Engineer: The target is a bacterial UPF0033 domain-containing protein: MNEETKSGEVVDARGMYCPGPLMELIKTIQLKPVGTVLSVLSTDEGSVKDIPAWIQKVGQVHVGTEKKDGYWDVTVKKVK

The starting binder is a nanobody, numbered sequentially along its chain: QVQLQESGGGLVQAGGSLRLSCAASGNISNPVIIGWYRQAPGKEREFVAGIIGPFFDLYADSVKGRFTISRDNAKNTVYLQMNSLKPEDTAVYYCAVELFGYTRHSYYLEYWGQGTQVTVSS

Folding the sequences together gives this model.
Amino acid sequence: MNEETKSGEVVDARGMYCPGPLMELIKTIQLKPVGTVLSVLSTDEGSVKDIPAWIQKVGQVHVGTEKKDGYWDVTVKKVK
Amino acid sequence: QVQLQESGGGLVQAGGSLRLSCAASGNISNPVIIGWYRQAPGKEREFVAGIIGPFFDLYADSVKGRFTISRDNAKNTVYLQMNSLKPEDTAVYYCAVELFGYTRHSYYLEYWGQGTQVTVSS
């Protein structure tokens, strides 16, 4: 168990407008193996709703959403 | 190779409705996204609505509840139903598609139509 180390991959979509952050997630997650954990970084407020909605619709796991200083970090786990 | 042709634009009074069509030639059976963007004079092109895969519709906040995107696979055509139109919706509307993510430009999709003018008078 690696509790002290940042893990998973980062999709940095800060500065993009809708649908940019979601599109970057979609393009990236399609290329990753099952079990991958991805963090999508976004400054677009719509992403807080749209990314989790898409995650749930396609059957992946929304791990959580965290507000950082000036952006959101939406974490997804690829389960299928 | 994909070509996209928009139609259905025109002049309409505020509160009215229009239905835009985007006829596609070529294979668009498995797009990452297909949808609509618009550009008003003096403004940058902005996203309006899109269909991701077969079942996920995405809308810009400014059009939610007023616009509906849909697709007719038999006609190889995507529609944008625009209700409760406002003068602020005045723009050239472009159909666009990205088929597979060979590029990382989410704002610039792979194929674009030439656009159709929508003008909403107050």

Where does it sit?

Analyst: On a mostly helical surface. The nanobody's CDR1 meets target M23, and CDR3 reaches K27. CDR2 covers L22, I26, D50, A53, W54 and K57, and joins framework F47 against the target's C18 and P19 loop. All structures and outcomes here are computed, with no assay behind them. Each mutant is compared with the reference, the best design so far. Substitutions are in the binder, and the residues they touch are the target's.

Engineer: E98 in CDR3 forms a salt bridge with K27. Is E98I a weaker or stronger partner?

Analyst: Stronger, the prediction says, and it becomes the reference. I98 lies against M23, and the pose shifts, bringing binder F100 onto K27 and Y108 onto M23. Covering that hydrophobic methionine probably outweighs the lost salt bridge.

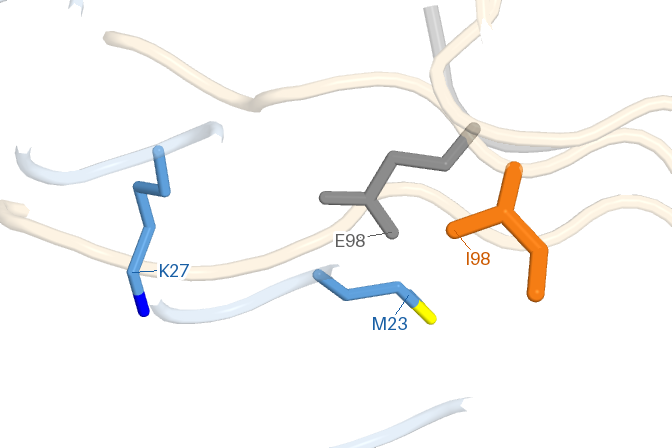
E98I beside target M23 and K27, with the old side chain gray, the new one orange and target residues blue. Here and below, any dashes link polar atoms that lie close in one sampled model; some don't hold up in repeat predictions, and the text doesn't count them.

Engineer: I33 in CDR1 touches P19 and M23. In CDR3, F100 touches I26, K27 and Q30, and S106 grazes K27. Does I33K+F100V+S106R leave binding unchanged?

Analyst: No, predicted binding falls sharply. The nanobody docks differently, with R106 pairing with E66 and D73. Losing hydrophobic coverage may unseat it, though no single substitution can be blamed.

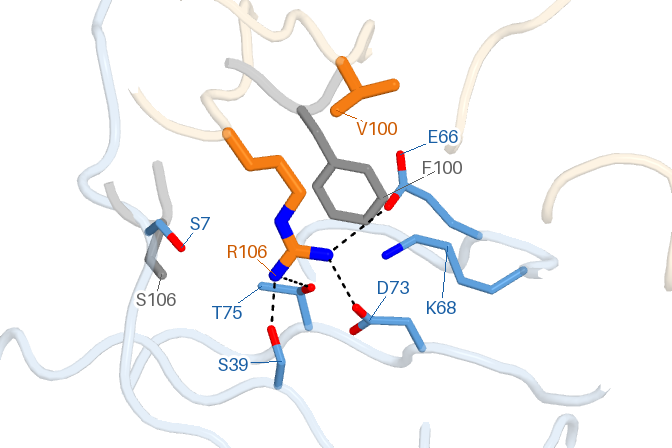
S106R and F100V, superimposed on the earlier binder, near target S7, E66, K68 and D73.

Engineer: F56 in CDR2 rests on A53, W54 and K57. Does F56G compromise recognition?

Analyst: Yes, severely, and the prediction finds no reliable placement. Glycine has no side chain, so the ring it replaces looks like an anchor.

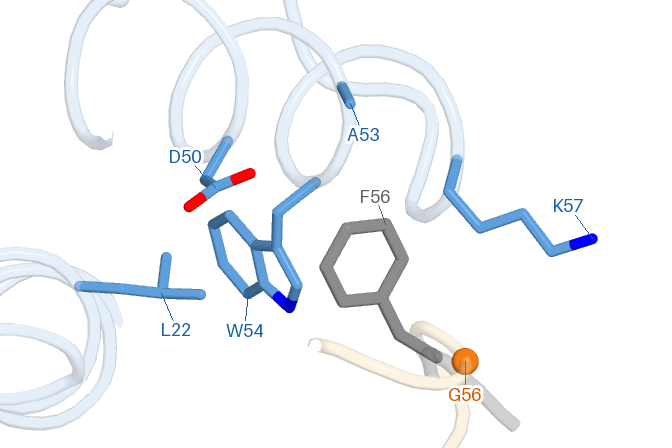
F56G, overlaid on the reference pose, near target A53, W54 and K57.

Engineer: What does F56Y, adding a hydroxyl to that ring, do to affinity?

Analyst: Lowers it, as modelled. Y56 hydrogen-bonds to D50, but binder Y108 loses its bond to the M23 backbone. Accommodating the hydroxyl may disturb the wider fit.

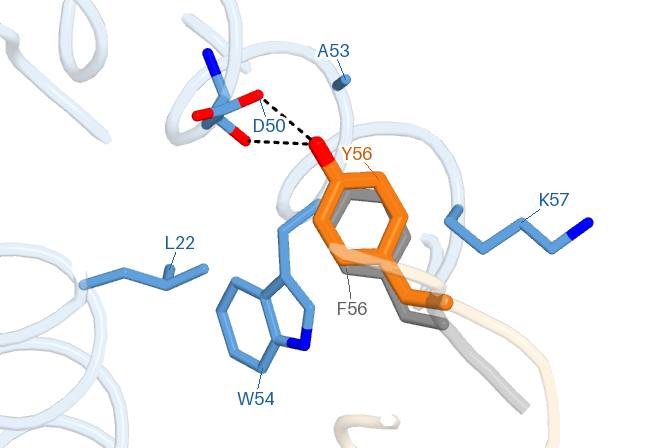
F56Y among target L22, D50, A53, W54 and K57.

Engineer: F100 lies across I26, K27 and Q30. Is F100Y weaker or stronger?

Analyst: Weaker, by prediction. Y100 hydrogen-bonds to Q30 but leaves I26 and K27, apparently a poor exchange for nonpolar contact.

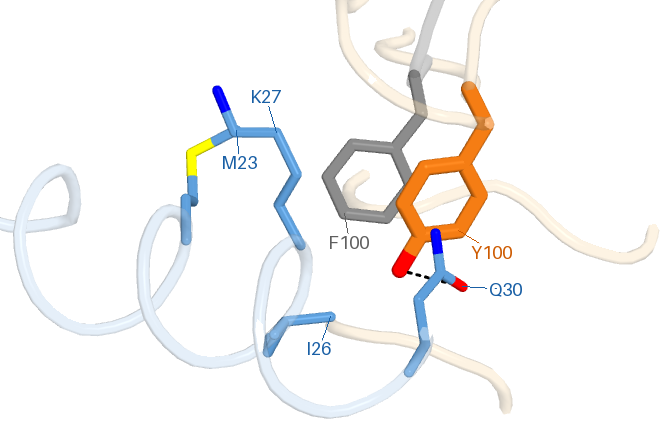
F100Y near target I26, K27 and Q30.

Engineer: Does F56L, at the contact with A53, W54 and K57, leave binding unchanged?

Analyst: No, computed binding drops steeply. L56 only brushes L22, D50 and W54, and binder Y108 comes off M23. Leucine is hydrophobic but probably lacks the ring's reach and flat face.

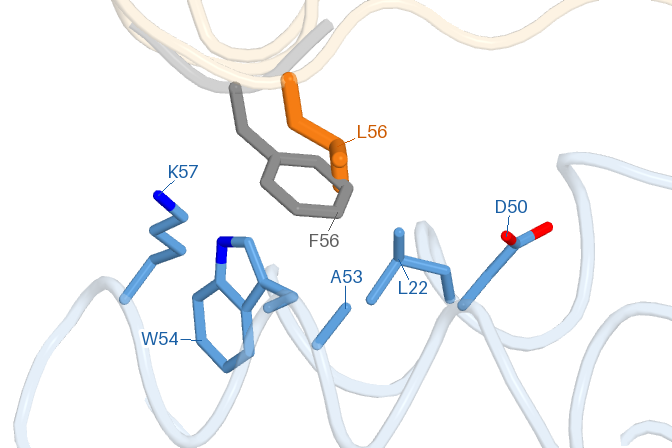
F56L beside target L22, D50 and W54.

Engineer: P31 in CDR1 has no lasting contact, and S106 skims K27. Y108 in CDR3 touches M23 and K27, and hydrogen-bonds to E24 and the backbone of M23 and E24. Does P31A+S106G+Y108F compromise recognition?

Analyst: No, predicted recognition is about the same, and the reference stays. F108 loses the hydrogen bonds but still covers M23 and K27, suggesting that the hydroxyl is dispensable in this combination.

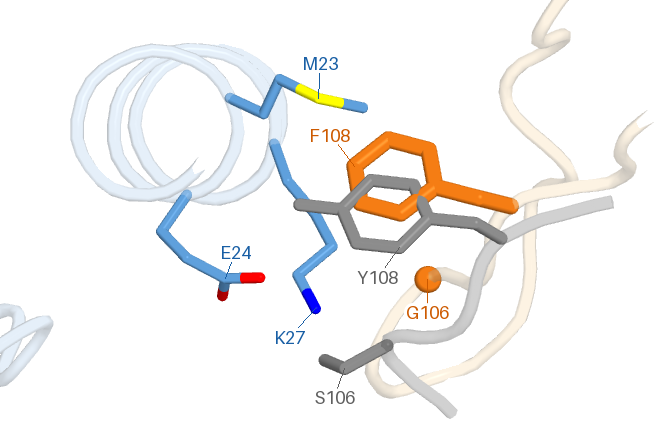
Y108F and S106G near target M23, E24 and K27.

Engineer: What does I33M+F56Y+Y108L do to affinity? The old residues cover P19 and M23, the W54 patch, and M23, E24 and K27, respectively.

Analyst: Lowers it, in the prediction. M33 keeps only M23, Y56 bonds to D50, and L108 hardly reaches K27. F56Y is unfavorable alone, so the others' share is unclear.

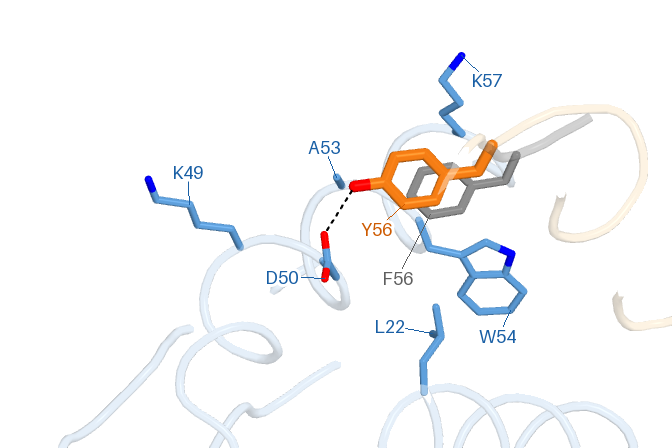
F56Y near target D50, A53, W54 and K57.

Engineer: F55 in CDR2 leans on K57. Is F55L weaker or stronger?

Analyst: Neither, as computed, so the reference stands. L55 makes the same contact, which seems not to need a ring.

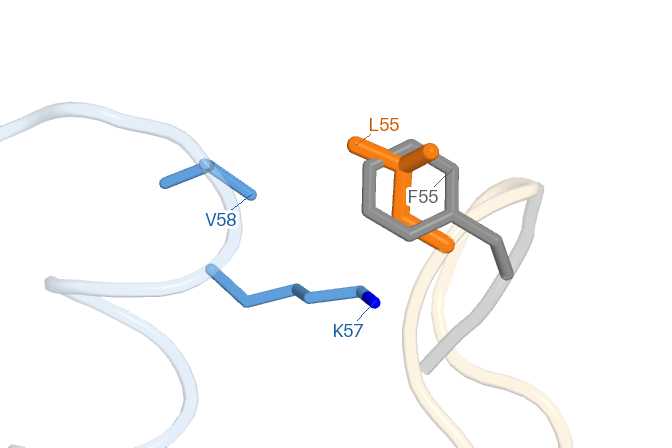
F55L beside target K57 and V58.

Engineer: I52 in CDR2 lightly touches L22, I26 and W54. F56 sits on the W54 patch, and Y108 on M23, E24 and K27. Does I52Y+F56M+Y108W leave binding unchanged?

Analyst: No, predicted binding is far weaker, with no dependable pose. Crowding from the larger rings or loss of F56 could each contribute.

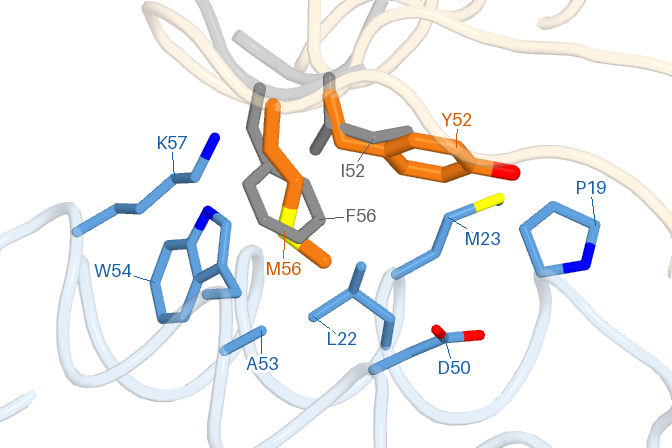
F56M and I52Y near target L22, M23, W54 and K57.

Engineer: I33 covers P19 and M23, F100 spans I26, K27 and Q30, and Y108 holds M23, E24 and K27. Does I33G+F100S+Y108F compromise recognition?

Analyst: Yes, predicted recognition suffers. The pose moves and none of the three keeps a stable contact, plausibly because so much hydrophobic bulk disappears together.

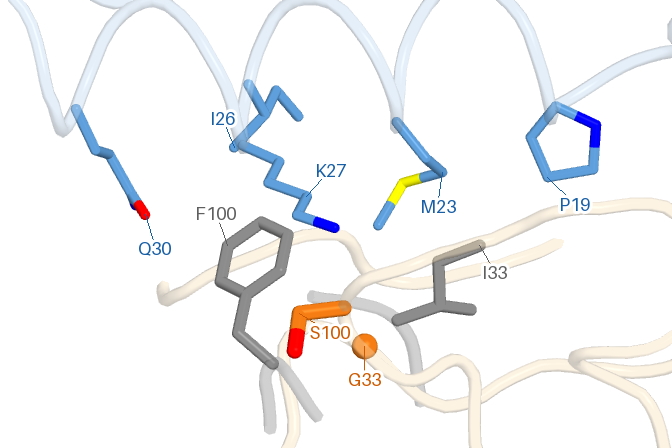
F100S and I33G near target P19, M23, I26, K27 and Q30.

Engineer: L109 in CDR3 has no consistent target contact. What does L109I do to affinity?

Analyst: Raises it, by prediction, making this the reference. I109 makes no consistent contact either, so the contacts don't explain the gain.

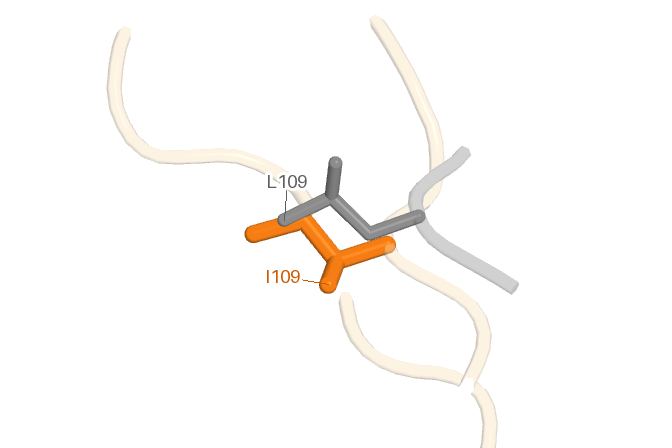
L109I, with no target residue close enough to draw.

Engineer: I33 touches P19 and M23, F55 now just grazes K57, and R104 in CDR3 grazes L31. Is I33L+F55D+R104K weaker or stronger?

Analyst: Stronger, as modelled, and all three carry forward. L33 keeps both contacts, D55 forms a salt bridge with K57, and K104 stays peripheral. The charge pairing may help, but its effect isn't isolated.

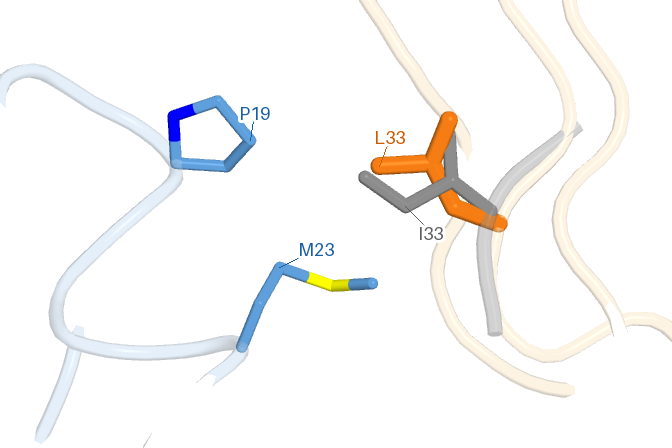
I33L against target P19 and M23.

Engineer: In this reference, F56 touches L22, A53, W54 and K57. Does F56L leave binding unchanged here?

Analyst: No, predicted binding goes down. L56 retains W54 and K57 but loses L22 and A53. The penalty is milder than before, yet leucine again seems too small.

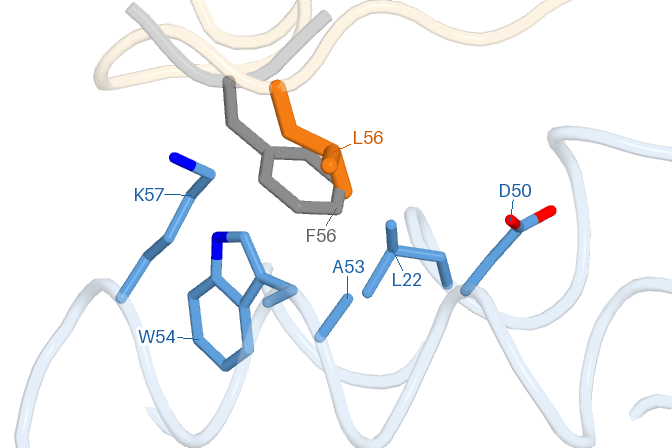
F56L among target L22, A53, W54 and K57.

Engineer: In CDR2, G53 has no stable contact, while L58 touches C18, P19 and D50. F100 now rests on I26 and Q30. Does G53R+L58V+F100L compromise recognition?

Analyst: No, predicted recognition improves, and this becomes the reference. Binder R53 hydrogen-bonds to Q30 and, through its backbone, to W54. L100 meets K27, while binder V58 makes only light contacts. Binder V32, I52 and P54 gain target I26, M23 and V58, respectively. The D55 salt bridge disappears, so the gain may reflect a broader resettling, with no one substitution credited.

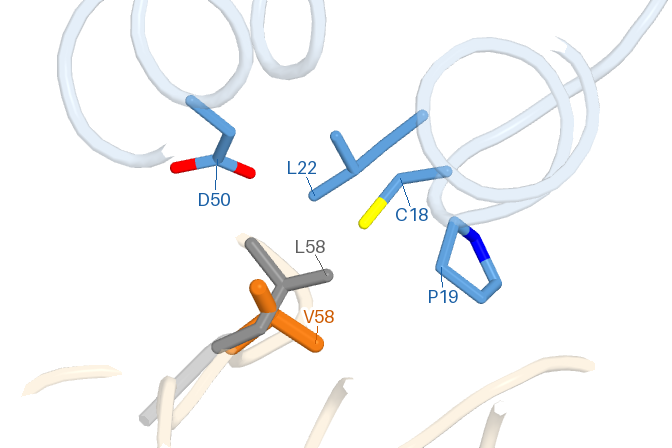
L58V near target C18, P19, L22 and D50.

Engineer: V32 in CDR1 sits against M23 and I26. What does V32T do to affinity?

Analyst: Lowers it, as computed. T32 keeps both contacts, but binder S106 loses K27 and Y108 loses M23. Threonine has nearly valine's shape, so its hydroxyl probably suits these nonpolar neighbors poorly.

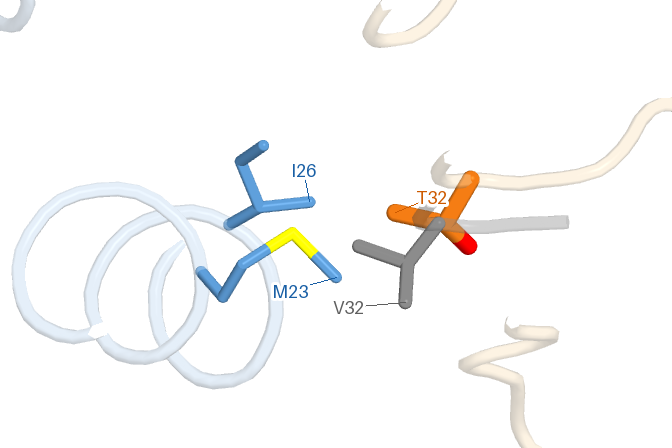
V32T against target M23 and I26.

Engineer: I52 now nestles against L22 and M23. Is I52A weaker or stronger?

Analyst: Much weaker, the prediction says, and no pose is trustworthy. Alanine likely leaves a gap in the hydrophobic center of the interface.

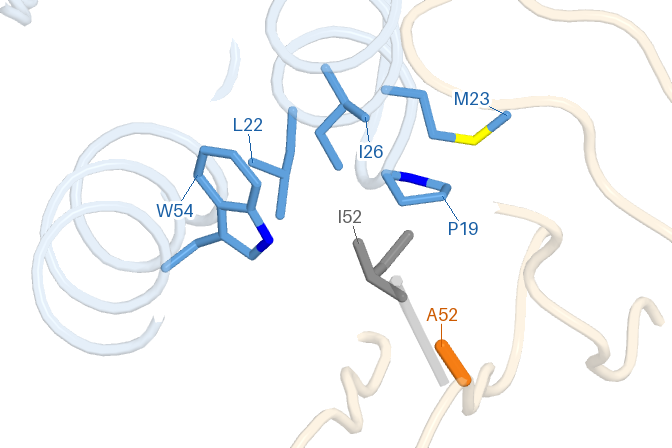
I52A, overlaid on the reference pose, near target L22, M23, I26 and W54.

Engineer: F56 contacts L22, D50, A53, W54 and K57. In CDR3, I98 touches M23 and Y107 skims K27. Does F56V+I98S+Y107N leave binding unchanged?

Analyst: No, modelled binding goes down. V56 holds only W54 and K57, S98 scarcely reaches M23, and N107 has no lasting contact. Binder R53 also loses Q30. The D55 salt bridge returns, but apparently cannot offset those losses.

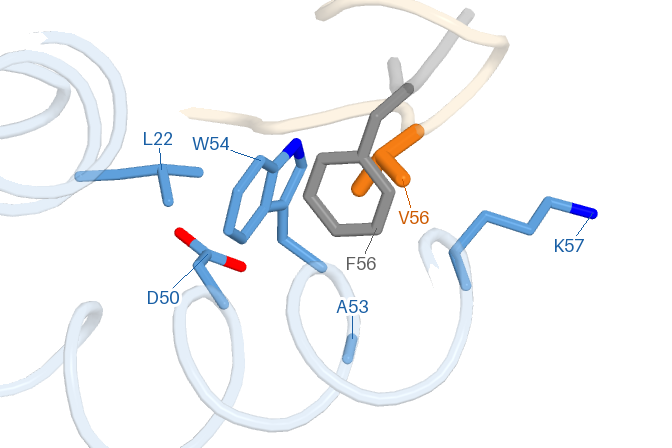
F56V near target L22, D50, A53, W54 and K57.

Engineer: Binder R53 bonds to Q30 and W54, while L100 and S106 touch K27. Does R53L+L100H+S106Y compromise recognition?

Analyst: Yes, heavily, by prediction. L53 keeps only the backbone bond to W54, H100 loses steady contact, and Y106 meets E24. The pose shifts, taking binder V32 off M23 and I26, and I52 off L22. That loss of central packing may explain the drop.

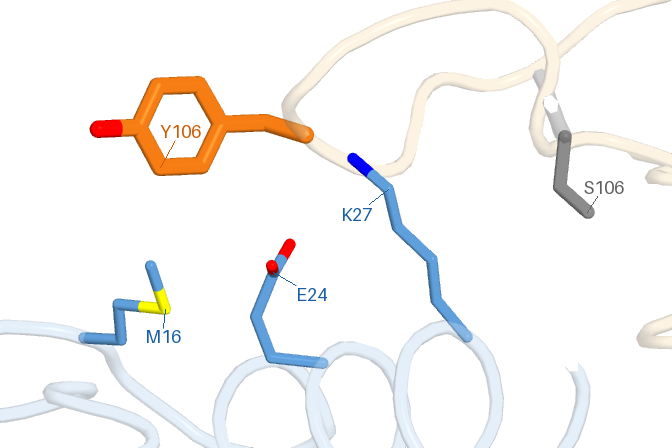
S106Y, superimposed on the earlier binder, near target M16, E24 and K27.

Engineer: Which design comes out best overall?

Analyst: The one carrying I33L+G53R+F55D+L58V+E98I+F100L+R104K+L109I. It is predicted to bind far better than the start, with a confidently modelled interface.

Its sequence is: QVQLQESGGGLVQAGGSLRLSCAASGNISNPVLIGWYRQAPGKEREFVAGIIRPDFDVYADSVKGRFTISRDNAKNTVYLQMNSLKPEDTAVYYCAVILLGYTKHSYYIEYWGQGTQVTVSS

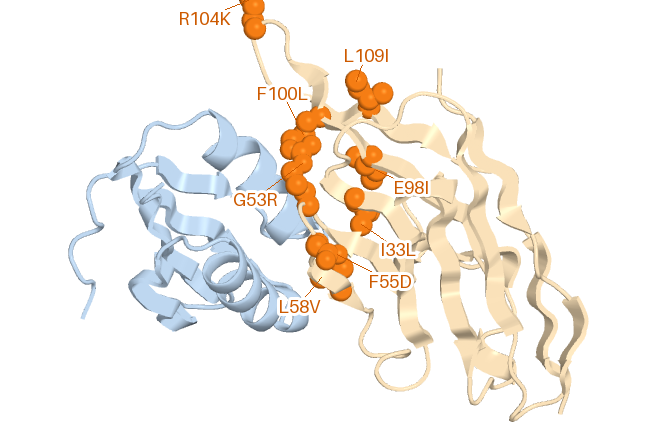
The final complex, with the target pale blue, the binder pale orange and side chains that differ from the start as orange spheres.

Engineer: So what does this target want from a binder?

Analyst: The predictions favor hydrophobic coverage of target L22, M23 and I26, supplied by binder V32, L33, I52 and I98, with framework F47 over C18 and P19. They also favor phenylalanine at binder position 56, against target A53, W54 and K57. Tyrosine, leucine and glycine each do worse there.

Around that center, the favored designs have a nonpolar residue at binder position 100 and an aromatic one at 108, near target K27. Binder R53 reaches Q30 and position 55 tolerates variety, though the evidence for R53 and D55 comes from combined substitutions. Isoleucine at 109 is favored for no visible reason.

The predictions argue against shrinking binder positions 52 or 56, adding a hydroxyl at 32, 56 or 100, and keeping glutamate at 98. On this surface, a hydrogen bond or salt bridge seldom appears to repay lost hydrophobic packing.